Client: The target is an exopolysaccharide biosynthesis O-acetyltransferase from Bacteroidota: MRKLLWNFLSKIYPLFLRKRYRMNIGKNVIISYKARLDKSINPSGIYIGDNTWILANSLILAHDHLRSLKLDTHIGSNCLIGVDSIIMPGITIGNHVVVGAGAIVTKNIKSNCIVAGNPAKVIKEGVKLNDKGQLINEII

The starting nanobody, numbered sequentially, is: EVQLVESGGGQVETGGSLRLSCQASGSGVEKYVMAWFRQRPGKEREFVATIWPEDNSTTYGSSVKGRFTISRDNAKSTVYLQMNSLKPEDTAVYYCYANLDYYQSWGQGTQVTVSS

Predicted structure:
Amino acid sequence: MRKLLWNFLSKIYPLFLRKRYRMNIGKNVIISYKARLDKSINPSGIYIGDNTWILANSLILAHDHLRSLKLDTHIGSNCLIGVDSIIMPGITIGNHVVVGAGAIVTKNIKSNCIVAGNPAKVIKEGVKLNDKGQLINEII
Amino acid sequence: EVQLVESGGGQVETGGSLRLSCQASGSGVEKYVMAWFRQRPGKEREFVATIWPEDNSTTYGSSVKGRFTISRDNAKSTVYLQMNSLKPEDTAVYYCYANLDYYQSWGQGTQVTVSS
């Protein structure tokens, strides 16, 4: 499998989302073209910080159909949003956060942690990521 | 749910300073993540600063880091944005934002104009 096409598309897709849907996307953001973001109801309510990676089949929600609310969803800088994860509408995620594969985020998540599970819970604190979605060694 | 009212906007010279205030009313204000966003002319709304409940940890957008400081005073239910070393590029409408999980509120915004 050639990774070059995936890398190119994942770098271009944020530009398309920003222009076509007015999403608030920072610099050096990677979004899989297979990720699902709220394009229909509240696309301008999605905020993604610099250097964040959004992986395949993740779902970024920004409206609550049950209560008929548009709820802005914020993901900070230097985050990794894992494959098949779900970010519920109205959630704020800080900086340097890893959302584990398949995690269901139902509450705000402070900076510098790893969350996993359904509902997602903090499993590690004190982490940082570089600008390529990779963990950096902690300082003890 | 909380209601937010910004104040402290105005006109200032390049290199000057301003302090924005955001008065929050409602129950449980101290539990909210509080933030400032701005919308520059012809641009999309962008992140400025966030302050978290409990430990008051802060994060800043890259264009304002080192120049702006967010703080909160829970006794007064007020969040501040101290803006120093202002540049013409900081001209924008500044919005206060409050979020507790599924609950979120925006202020109406306050204009900041930095003249050269």

Consultant: Every structure and effect discussed here comes from computational prediction rather than measurement.

Client: What does Asn99Arg/Gln104Tyr do in the binder's CDR3?

Consultant: The modelled interaction gets much weaker. Asn99 originally hydrogen-bonds to the target's Thr92, Asn108 and Gly90 backbone, while Gln104 rests against target Leu71 and Asp72, bonding to the latter's backbone. Larger side chains may not fit, but the variant cannot be placed reliably. The starting design remains the reference, our best so far.

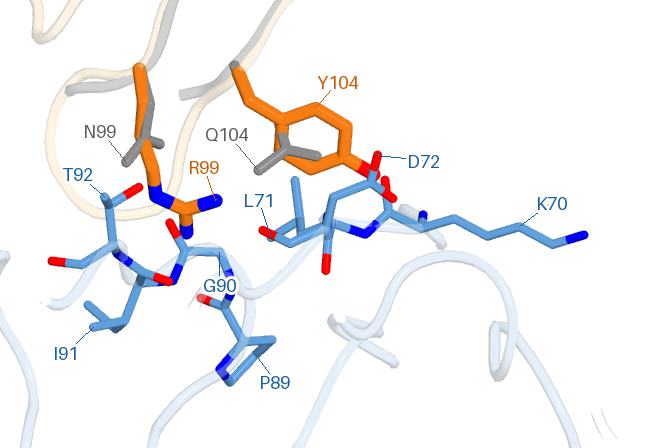
Asn99Arg/Gln104Tyr overlaid on the reference pose near target Leu71, Asp72, Gly90 and Thr92, with old side chains gray, new ones orange and target residues blue. The close-ups each come from a single predicted structure, whose polar contacts are dashed; the text counts only contacts that most of the models share.

Client: And Asn99Asp/Gln104Arg?

Consultant: Predicted affinity is far lower, with no dependable binding geometry. Aspartate matches asparagine's size but cannot donate a hydrogen bond to the target's Gly90 backbone. That could matter, as could the arginine.

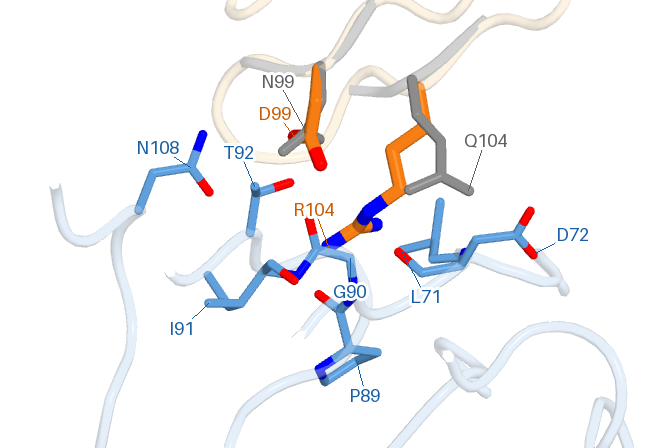
Asn99Asp/Gln104Arg overlaid on the reference pose near target Asp72, Gly90, Thr92 and Asn108.

Client: How does Tyr97His/Asn99His fare?

Consultant: It is predicted to be strongly deleterious. Binder Tyr97 lies against target His74 in the reference. The histidines may disturb both that packing and Asn99's bonds, though their own contacts are uncertain.

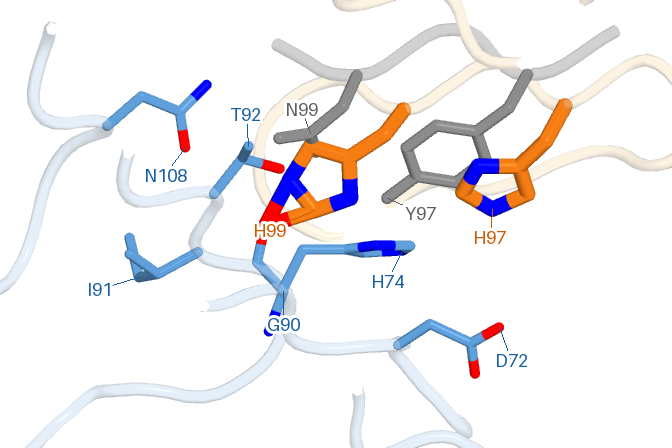
Tyr97His/Asn99His beside target His74, Gly90, Thr92 and Asn108.

Client: What about Leu100Ser/Tyr102Asp/Tyr103Asn?

Consultant: Modelled binding weakens sharply, leaving no trustworthy pose. In the reference, Tyr102 bonds to the target's Thr106 backbone, while Leu100 and Tyr103 only graze target Asn108 and Arg67, respectively. These bulky residues might also support CDR3's shape in ways small polar ones cannot.

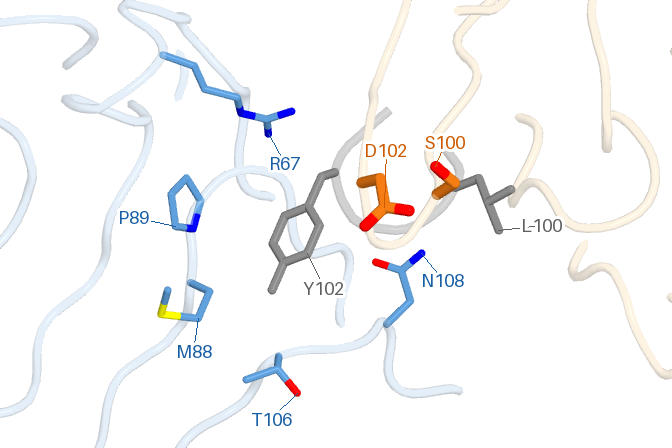
Leu100Ser and Tyr102Asp near target Arg67, Thr106 and Asn108.

Client: And Asp55Arg/Asn99Leu/Leu100Met?

Consultant: Predicted affinity falls far below the reference's. Asp55, in CDR2, forms a salt bridge with target Lys110, which arginine would tend to repel, and leucine cannot reproduce Asn99's side-chain hydrogen bonds. Without a reliable structure, both explanations are inferences.

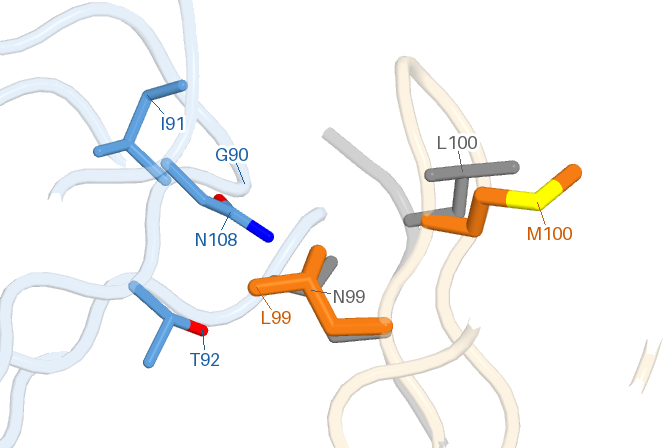
Asn99Leu and Leu100Met overlaid on the reference pose near target Gly90, Thr92 and Asn108.

Client: What happens with Asp55Pro/Tyr97Ile?

Consultant: The pair is predicted to be highly deleterious, and its placement is unclear. Proline removes the charge facing target Lys110 and constrains the backbone, while isoleucine removes the ring beside target His74. Either could be responsible.

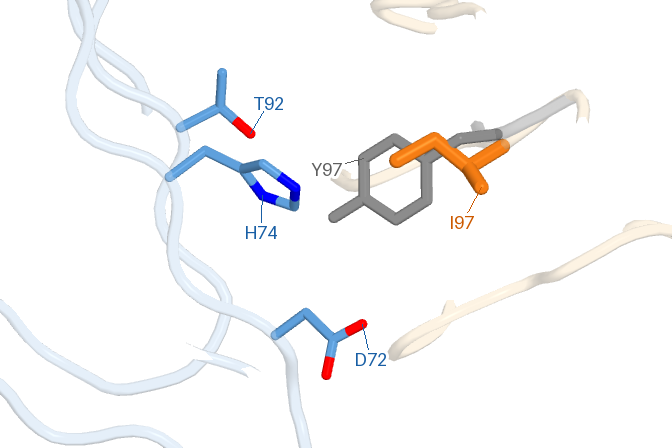
Tyr97Ile overlaid on the reference pose near target Asp72, His74 and Thr92.

Client: How about Asp101Gln/Tyr102Phe?

Consultant: The modelled interaction gets stronger, making this the new reference. Position 101 gives up a salt bridge to target Lys107 and a bond to the Asn108 backbone, but glutamine packs against both residues and hydrogen-bonds to Asn108. Phe102, lacking the hydroxyl, trades the Thr106 bond for packing against target Leu71, and binder Gln104 gains a bond to the Gly90 backbone. Better packing plausibly outweighs the losses, though neither substitution can be credited alone.

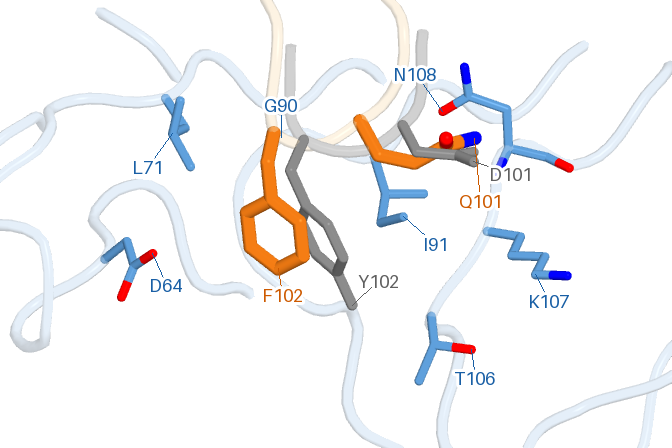
Asp101Gln/Tyr102Phe with target Leu71, Thr106, Lys107 and Asn108.

Client: What does Asp55Pro/Gln104Leu do?

Consultant: Predicted affinity is much lower, with no convincing pose. Proline cannot pair with target Lys110, and leucine lacks the amide that reaches the target backbone at Asp72 and Gly90. Losing either attachment could explain it.

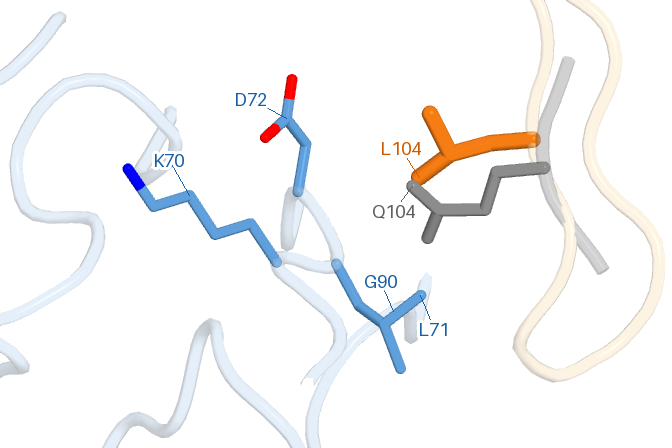
Gln104Leu beside target Leu71, Asp72 and Gly90.

Client: And Trp52Phe/Ser57Asp, in CDR2?

Consultant: This design is predicted to be strongly beneficial and becomes the reference. Phe52 keeps tryptophan's contacts with target Thr92, Ile109 and Lys110, exchanging Asn108 for Gly94. Whereas Ser57 has no consistent partner, Asp57 lies against target Lys110 and Ser111, hydrogen-bonding to the serine's side chain and backbone. Binder Gln101 also picks up target Ile91. The smaller ring may fit better, and an acid should suit the nearby lysine, but their contributions cannot be separated.

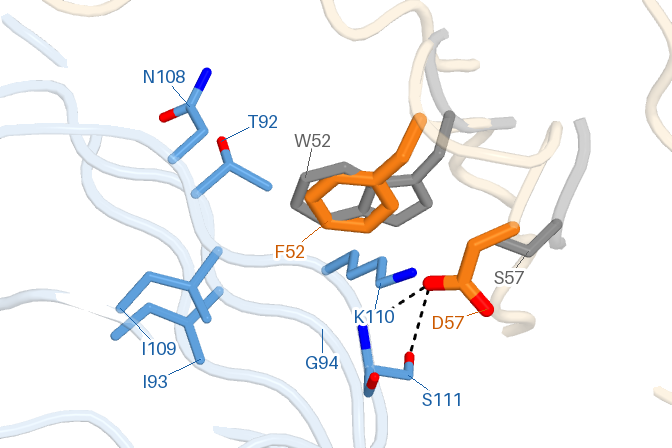
Trp52Phe/Ser57Asp with target Thr92, Gly94, Ile109, Lys110 and Ser111.

Client: What comes of Thr50Asp/Phe102Leu?

Consultant: The modelled interaction becomes far weaker. Position 50 only brushes target Thr92 either way, while Leu102 meets target Arg67 instead of Leu71. Binder Phe52 shifts from Thr92 to Asn108, Gln104 adds packing against Asp72, and Asp57 loses its packing and side-chain bond with Ser111. A poorly compensated charge at 50 might unsettle CDR2, although losing the ring at 102 could also contribute.

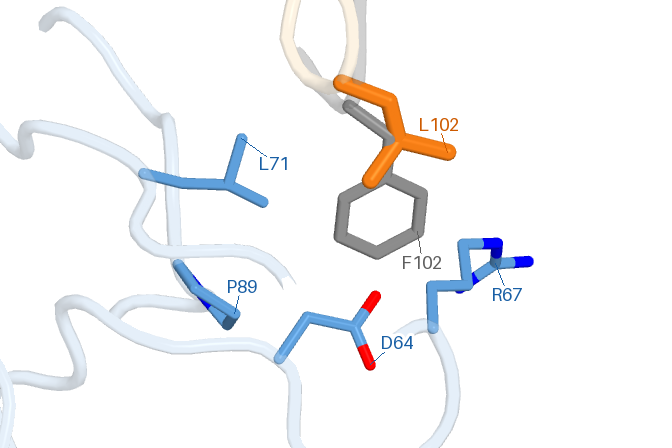
Phe102Leu near target Arg67 and Leu71.

Client: How does Phe52Val/Thr59Tyr compare?

Consultant: It is predicted to be very deleterious, and the new contacts are unresolved. Valine is probably too short to cover target Thr92, Gly94, Ile109 and Lys110, while tyrosine may crowd the spot where Thr59 meets target Asn95.

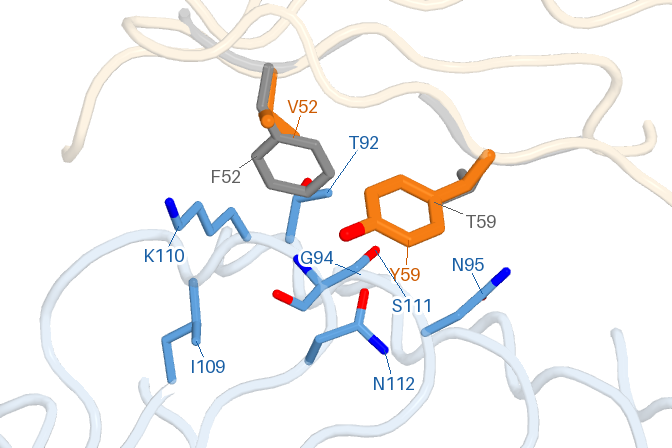
Phe52Val/Thr59Tyr overlaid on the reference pose near target Thr92, Asn95, Ile109 and Lys110.

Client: And Tyr97Asp/Asn99Tyr?

Consultant: Predicted affinity drops steeply, without a credible pose. Tyr97 now only skims target Asp72, but an acid there could repel it. Tyrosine at 99 also seems too large for asparagine's place among target Gly90, Thr92 and Asn108.

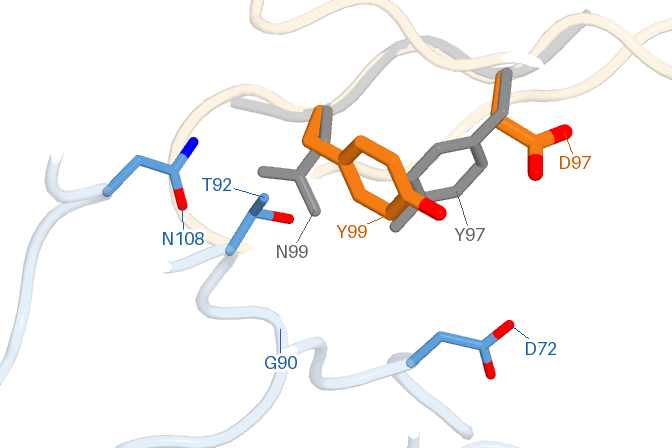
Tyr97Asp/Asn99Tyr overlaid on the reference pose near target Asp72, Gly90, Thr92 and Asn108.

Client: What about Phe52Leu/Phe102Arg?

Consultant: Binding is modelled as much weaker, in an uncertain orientation. Leucine lacks the flat ring that lies against target Ile109 and Lys110, and arginine brings charge where Phe102 meets the target's nonpolar Leu71. Either ring may be important.

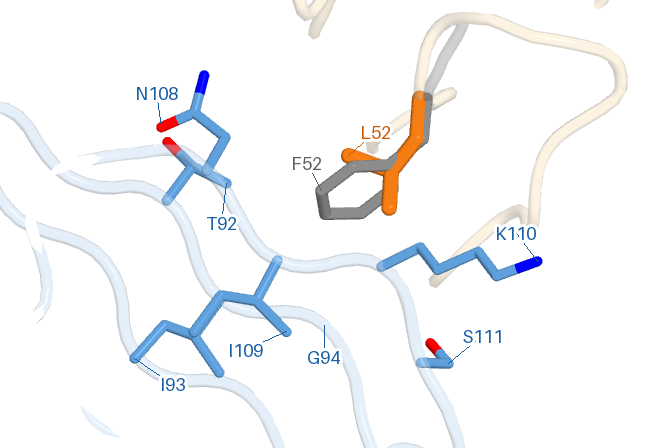
Phe52Leu with target Thr92, Gly94, Ile109 and Lys110.

Client: And Gln101Ala/Phe102Leu/Gln104Arg?

Consultant: Together they are predicted to be severely deleterious, yielding no reliable complex. Alanine probably forfeits packing against target Ile91, Lys107 and Asn108, leucine replaces the ring beside Leu71, and arginine may overreach Gln104's backbone partners.

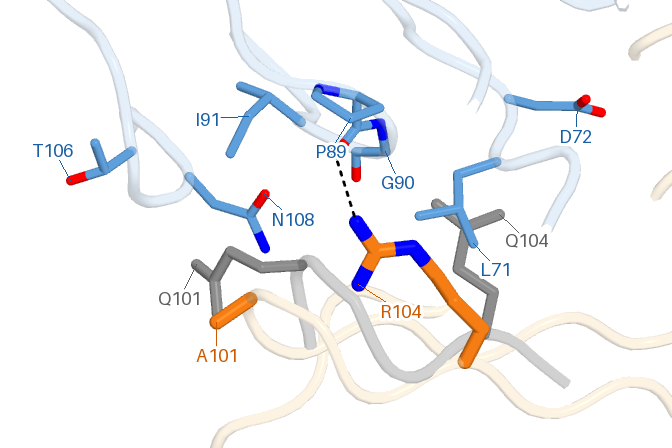
Gln101Ala and Gln104Arg near target Leu71, Asp72, Gly90, Ile91 and Asn108.

Client: What does Lys31Arg/Met34Leu/Tyr97Phe do?

Consultant: Predicted affinity is higher, so these substitutions are kept. CDR1 positions 31 and 34 have no persistent target contact before or after, and Phe97 loses tyrosine's faint touch on Asp72. Elsewhere, binder Asn99 now bonds to Asn108 through its own backbone instead of its side chain, and Phe102 leaves Leu71 while its backbone bonds to target Arg67. The substituted residues' contacts do not explain the gain, which may be indirect.

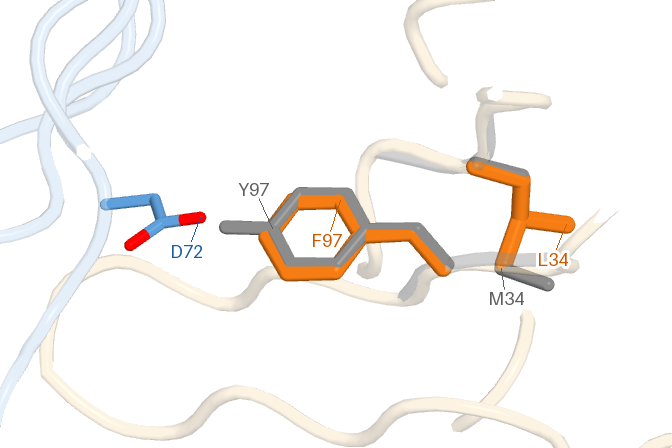
Met34Leu and Tyr97Phe with target Asp72.

Client: Which design is best overall?

Consultant: The one carrying Lys31Arg/Met34Leu/Trp52Phe/Ser57Asp/Tyr97Phe/Asp101Gln/Tyr102Phe, with a confidently modelled interface and far higher predicted affinity than the start: EVQLVESGGGQVETGGSLRLSCQASGSGVERYVLAWFRQRPGKEREFVATIFPEDNDTTYGSSVKGRFTISRDNAKSTVYLQMNSLKPEDTAVYYCFANLQFYQSWGQGTQVTVSS

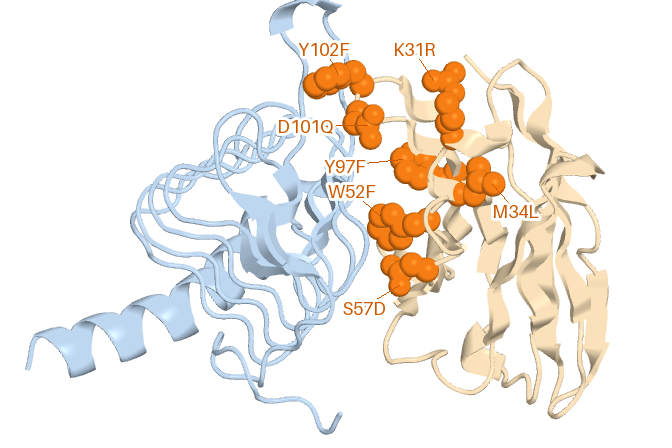
The final complex, with the target pale blue, the binder pale orange and substituted side chains as orange spheres.

Client: What does this target want from a binder?

Consultant: In CDR2, the predictions favor phenylalanine at 52 against target Thr92, Gly94, Ile109 and Lys110, acids at 55 and 57 facing Lys110 and Ser111, and compact Thr59 beside Asn95. In CDR3, they favor neutral amides: Asn99 bonding to target Gly90, Thr92 and Asn108, Gln101 against Ile91, Lys107 and Asn108, and Gln104 reaching the Asp72 and Gly90 backbones. Phe102 adds a ring against target Met88. From the framework, Phe37 and Phe47 meet target Tyr47 and His74, and Arg45 pairs with Asp72.

They disfavor replacing Asp55, Asn99 or Gln104, removing the rings at 52 or 102, and putting acids at 50 or 97. Because substitutions always come in groups here, each single-position preference remains an inference.